The surface our binder covers is made largely of loops, with short pieces of strand and helix among them. It offers glycine-rich stretches of backbone, several acidic side chains and a few exposed hydrophobic ones. It belongs to a Knr4/Smi1-like domain-containing protein from Exiguobacterium.

Here is the target: MTGVNLLMTLKTLKERLIHNRLEVQREEGYVETELFTFQPPATKDDLARLPHRSPSQMIDFLTLHNGAQLFVHPTYGGRIQLFSVEEINEYQEIWECPEQFIPVGAGRDGEWIVCEVVNEHENYIWVGEFLTYTDDTEKLPMDYTRWFDYLIVAQGAHFWDWFRG

And here is our starting minibinder, 91 residues long: SYEFLFNPQIGRAMKEAFDILVAEVEEMNGNGEFDFDDLAASPNSPDALLARDILRDLLREVFARRGVTVSDETFEDILDFSMSRLRKKYA

Folding the sequences together gives this model.
């Protein structure tokens, strides 16, 4: 069976939102209403500023939204942040990412999410924590599109912990 | 709240202070003046408390130099987060 593509996952998510909100079931069984914010599309000038190794799957998302905030807790603001072009460049510097590691986003507990770009057709998501060096990041068995799909299916939970052990 | 994690200016300041702290504790360990096992054992161990005092001063100096202003509560959250990361690094 062919894999899920990014645009279908995003479209399906948006169809379930009511006023940019989604009811999600969290630990201990209670339901939270969490918020979503999608920025306007990246301009051509924005996209021209991307690191040259940026994965095409991430660029596909940026052509629709130059950043997004997913699963935002309505009171405490914890969220999954998908970076704008500006943020990608800022966090590549801050996280000291080697050229082939492109920042994708950040998790609500200080996770940093980067994409290792091997070539035009092959990339892998890595998850680490802010203030750790790359030695502490863990490679997931999935590319950007698969990571995004798992994130939506898991309703923003830390599903990557499920693969660690 | 961990909102400071989504502020690049705070992130830059935190990373600078943290990197200086790491360099200092590595030097002290090489001189026999700091024990990473003690640091990792408890947030209240002698060397964890020492590192915390050093980091507090570093954060204040770096925040002041970079023009970063946060509430006292947010500052303590940043300090706690950064110490948790330091202890994980050497665990």

The binder meets this surface with its N-terminal loop and its first and fourth helices. Each round makes one change to the parent, the best design so far. Every structure and every shift in binding you will see is computed, with nothing measured.

We begin with F6M, in the binder's loop, where phenylalanine rests against the target's R79 and Q81. Predicted affinity falls. The variant cannot be placed reliably on the target, so we can only suspect that a flexible chain is a poor substitute for a flat ring.

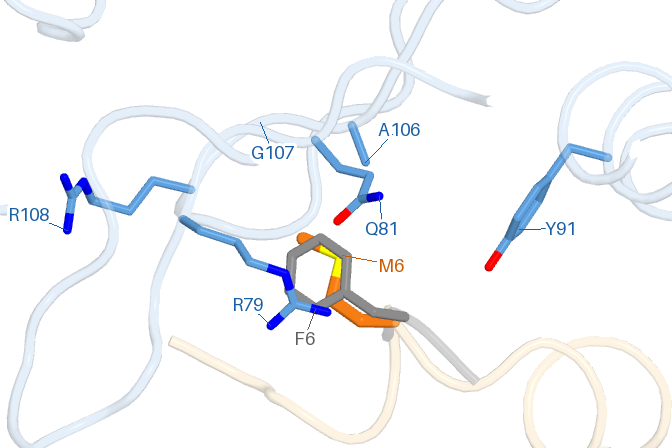
F6M is shown with the old side chain gray, the new one orange, and target residues including R79 and Q81 blue. Dashes in these pictures mark polar contacts in a single prediction; the description keeps to bonds found in a majority of the models.

Round two is F81L, in the fourth helix, where the ring touches the target's G110, F130 and L131. Predicted affinity is about the same, and we keep the parent. Leucine reaches only F130, but the binder's L5, M14 and F18 gain contacts on the same patch, which may compensate.

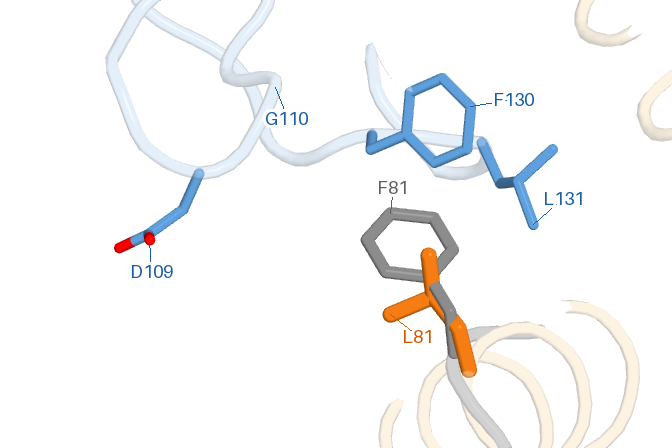
F81L appears beside the target's G110, F130 and L131.

Next comes L5Y. This loop leucine lies against the target's D109 and G110, and its backbone hydrogen-bonds to the target's Y91. The variant is expected to be a weaker binder. No dependable binding arrangement emerges; perhaps tyrosine is too bulky this close to the target's backbone.

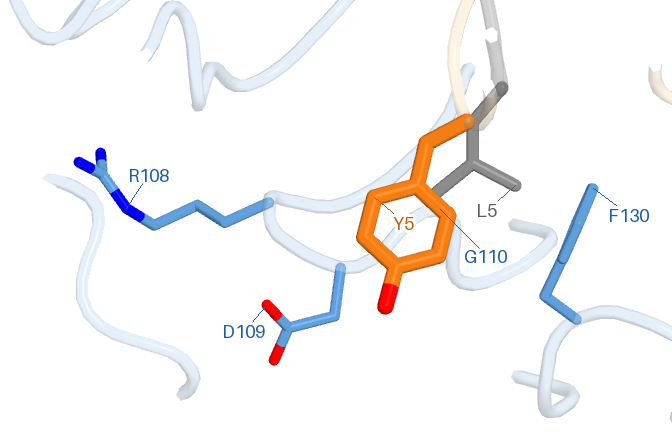
L5Y is drawn with the target's D109, G110 and F130.

Two residues along, N7Y replaces an asparagine that only grazes the target's Y91. The change is predicted to impair binding. The variant's placement is uncertain, and so slight an original contact does not explain the loss.

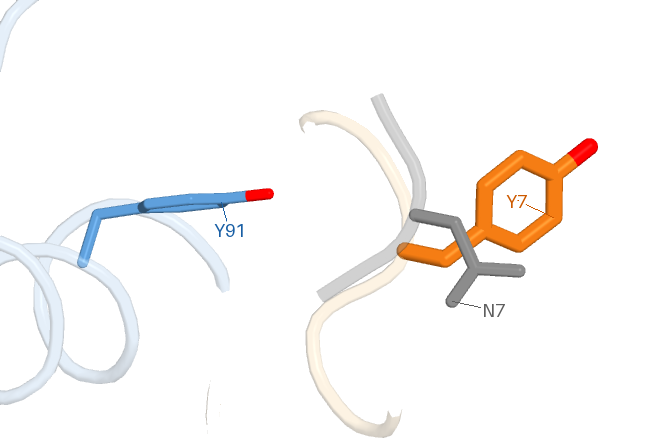
N7Y sits next to the target's Y91.

Round five, F6Q, puts a polar amide in place of the ring lying on the target's R79 and Q81. Predicted affinity is lower, with no trustworthy complex to inspect. Taken with methionine, this suggests that the site favors an aromatic face.

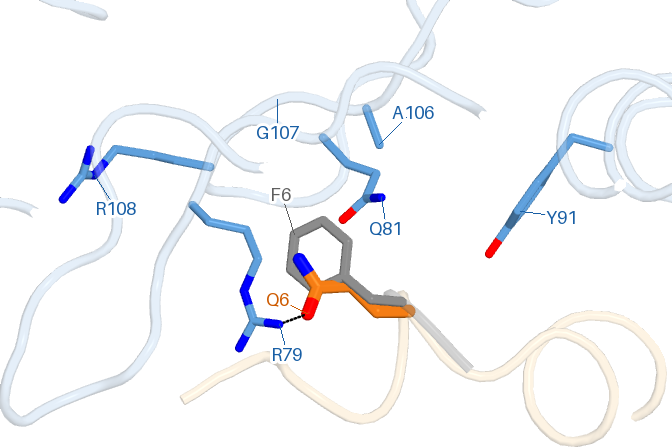
F6Q is seen among the target's R79, Q81 and A106.

We move to the first helix for K15Y. The lysine touches the target's I94 and E96, forming a salt bridge with the latter. Predicted affinity falls, and the model cannot settle where the binder sits. Removing a positive charge beside an acidic stretch may contribute, as may the ring's bulk.

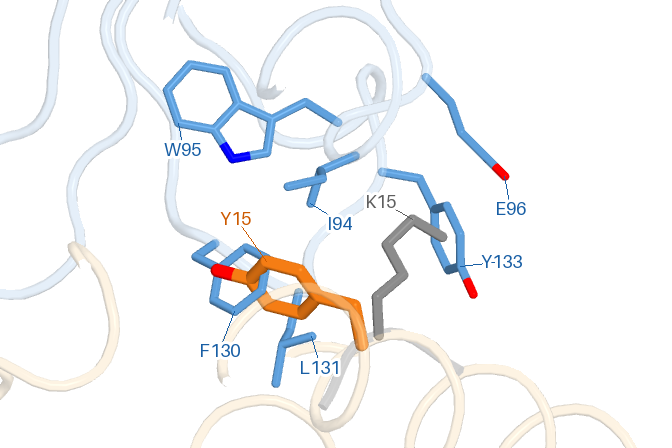
K15Y, overlaid on the parent's pose, is shown near the target's I94, E96 and Y133.

Its neighbor is next, with M14F, at a methionine that leans on the target's F130. This design is expected to be a weaker binder. Its contacts cannot be read with confidence, but a rigid ring may fit less easily than a chain that bends.

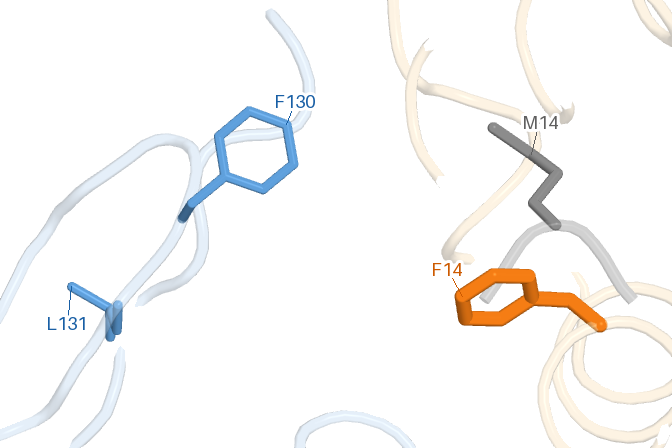
M14F is pictured with the target's F130 and L131.

Round eight is R85K, in the fourth helix. The arginine lies along the target's E129, L131 and T132, forms a salt bridge with E129 and hydrogen-bonds to the backbone of F130. Predicted affinity is essentially unchanged, so the starting design remains the parent. Lysine keeps the salt bridge and the L131 contact, which may be what matters here. Elsewhere, the binder's K15 leaves the target's I94 and E96 for Y133, so its own salt bridge seems dispensable.

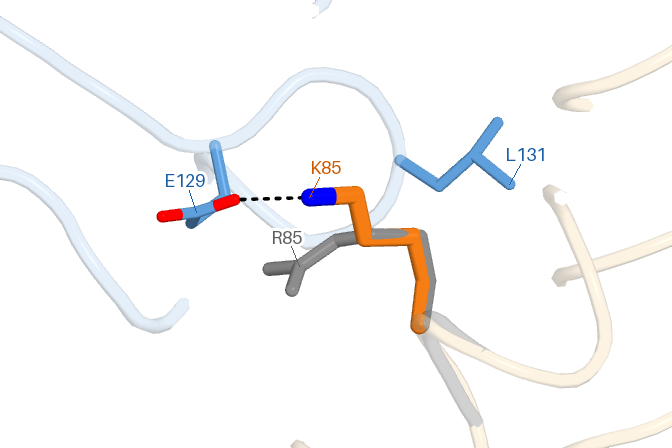
R85K is shown by the target's E129 and L131, with the parent overlaid on the new pose.

Now Y2K, near the binder's N terminus, where tyrosine just brushes the target's R108 and D109. Predicted affinity rises sharply, and this becomes the parent. Lysine forms a salt bridge with D109, lies against the target's Y76 and G78, and makes a backbone-to-backbone hydrogen bond with Y76. A nearly idle position now appears to anchor the loop. The first helix adjusts too: M14 and F18 gain the target's L131 and T132 respectively, while K15 again trades I94 and E96 for Y133.

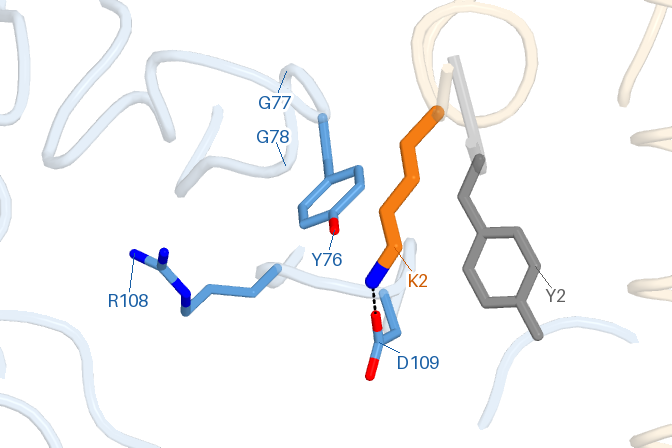
Y2K is drawn among the target's Y76, G78, R108 and D109.

With K2 in place, we try F6L, at a ring now touching the target's R79, Q81 and A106. Predicted affinity is far lower, and no reliable bound structure comes out. Leucine is hydrophobic too, so greasiness alone seems insufficient here.

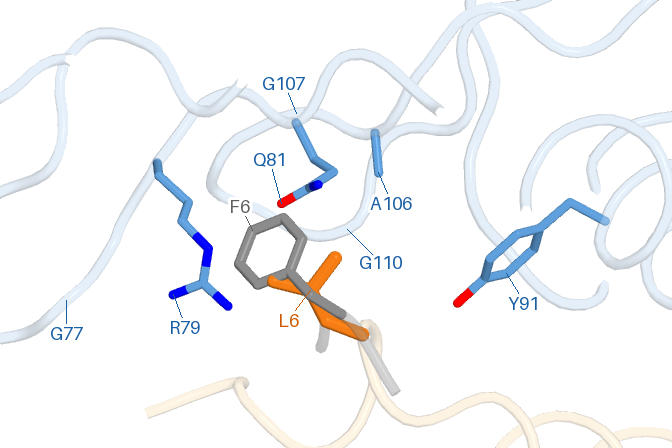
F6L appears with the target's R79, Q81 and A106.

Round eleven is M14W, where methionine contacts the target's F130 and L131. The change is predicted to impair binding. Tryptophan keeps both contacts, but the binder's K15 swings back to the target's I94 and E96, and the binder's D19 comes close to that same glutamate. The larger side chain may be nudging the helix and bringing like charges together.

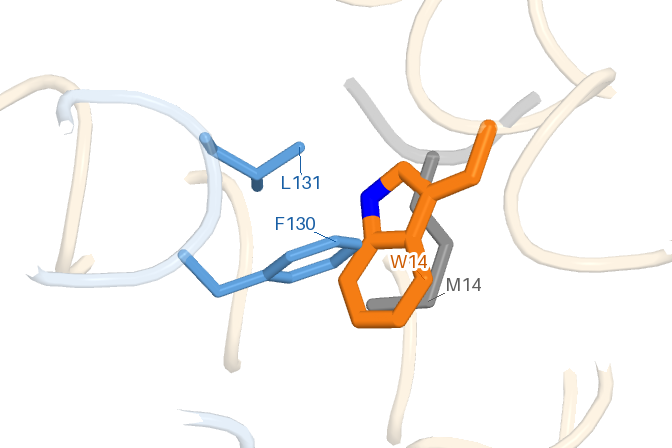
M14W lies beside the target's F130 and L131.

We then try L5Y on this parent, whose leucine touches the target's D109, G110 and F130. We get what is expected to be a much weaker binder. Again it has no convincing placement, consistent with too little room for a ring.

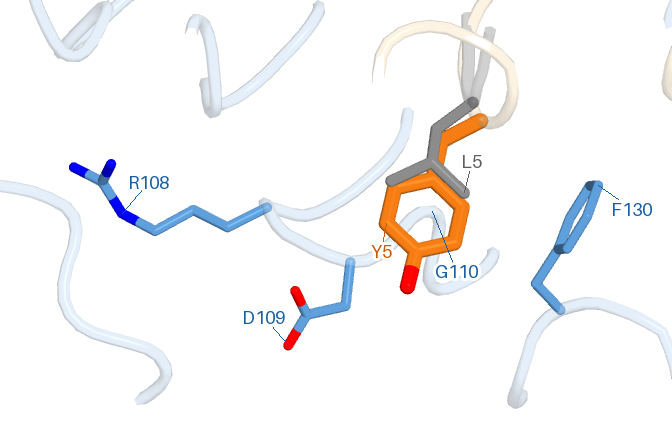
L5Y is viewed against the target's R108, D109, G110 and F130.

R12M changes a first-helix arginine that, in this parent, only rests on the target's I94. Predicted affinity holds about level, and arginine stays. Methionine makes the same contact, so a long nonpolar stretch may be enough.

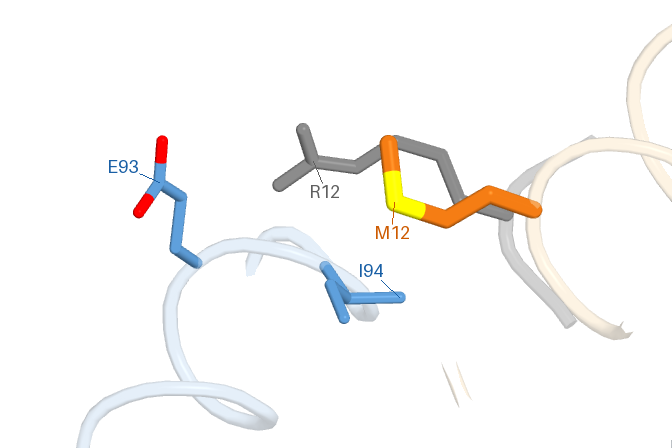
R12M is shown alongside the target's E93 and I94.

Round fourteen, F6Y, adds a hydroxyl to the ring sitting on the target's R79, Q81 and A106. Predicted affinity is higher, and we carry the change forward. Tyrosine preserves those contacts, adds the target's G78, and hydrogen-bonds to its backbone at R79, G107 and R108. The likely advantage is that a ring of the same shape now also satisfies polar backbone groups around it.

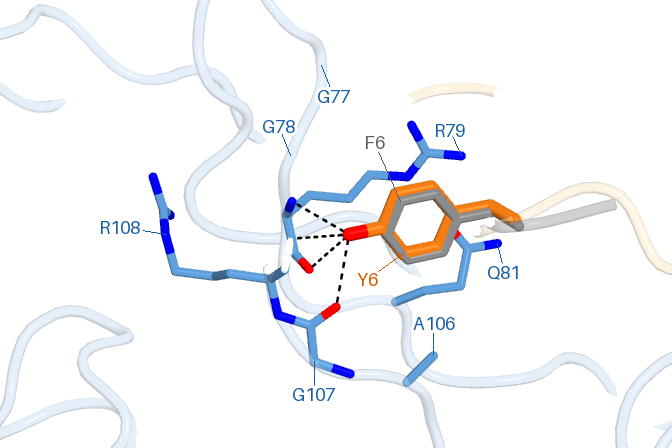
F6Y is surrounded by the target's G78, R79, Q81, A106, G107 and R108.

Y6W then exchanges that tyrosine, with its ring contacts and backbone hydrogen bonds, for tryptophan. Predicted affinity falls steeply. The indole still touches the target's R79, Q81 and nearby residues, but the hydrogen bonds vanish, and the binder's K2 loses hold of the target's Y76 and G78. An oversized ring seems to disturb the neighboring anchor as well as its own site.

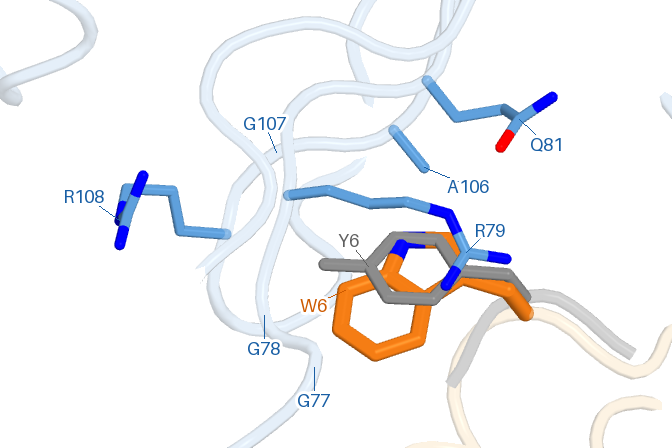
Y6W is pictured among the target's G77, G78, R79, Q81 and R108.

Back in the first helix, G11I replaces a glycine that scarcely reaches the target's F130. The change is predicted to improve binding, and it joins K2 and Y6 in the parent. Isoleucine presses against F130, plausibly filling a gap, and replacing glycine may also steady the helix. Meanwhile the binder's K15 regains its salt bridge to the target's E96, and its M14 lets go of the target's L131.

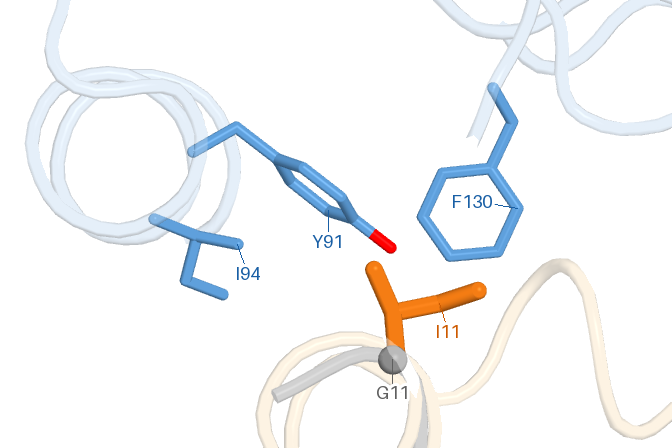
G11I is drawn with the target's Y91, I94 and F130.

Round seventeen is L5R, at the leucine lying on the target's D109 and G110. Predicted affinity is lower, so leucine stays. Arginine forms a salt bridge with D109 but gives up G110. As with tyrosine, the larger residue probably fits less snugly, and a charge pair does not appear to repay that.

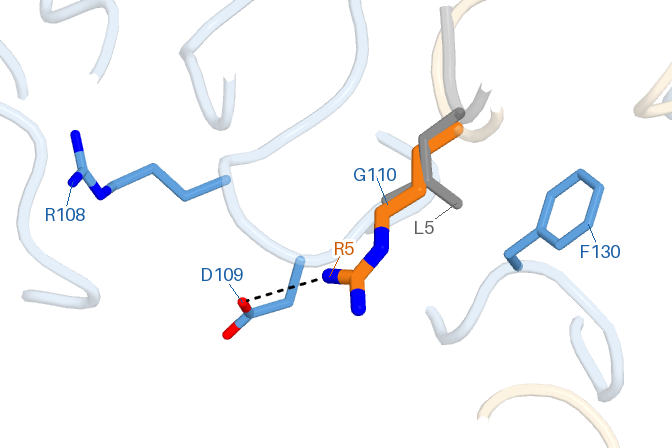
L5R appears next to the target's R108, D109 and G110.

The best design overall therefore carries Y2K, F6Y and G11I. It is expected to be a much stronger binder than the start, and its interface is modelled with confidence.

Here is its sequence: SKEFLYNPQIIRAMKEAFDILVAEVEEMNGNGEFDFDDLAASPNSPDALLARDILRDLLREVFARRGVTVSDETFEDILDFSMSRLRKKYA

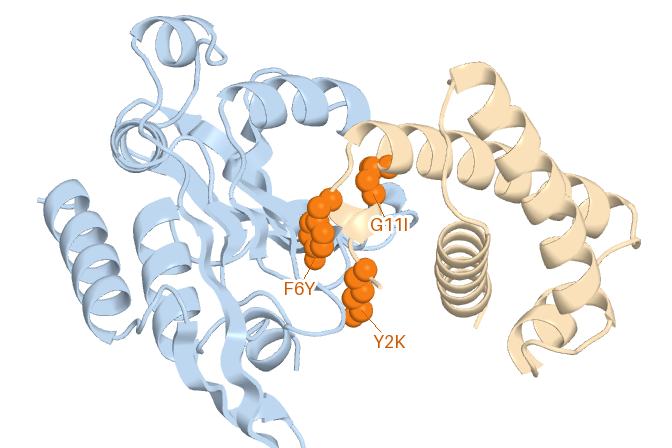
The whole final complex has the target in pale blue, the binder in pale orange, and the side chains from Y2K, F6Y and G11I as orange spheres.

So what does this target want? In the binder's loop, the predictions favor lysine at position 2, pairing with the target's D109, compact leucine at 5, and tyrosine at 6, which combines a flat ring with hydrogen bonds to the target's backbone. Over the target's F130 and L131, they favor a hydrophobic cover from the binder's I11, flexible M14, F18 and F81, although leucine serves about as well at 81.

Around that core, the binder's E3 pairs with the target's R79, and its R12, K15, R85, K88 and K89 face acidic residues, with methionine tolerated at 12 and lysine at 85. The predictions argue against removing the ring at 6 or enlarging it to tryptophan, against bigger residues at 5, and against aromatic rings at 7, 14 and 15.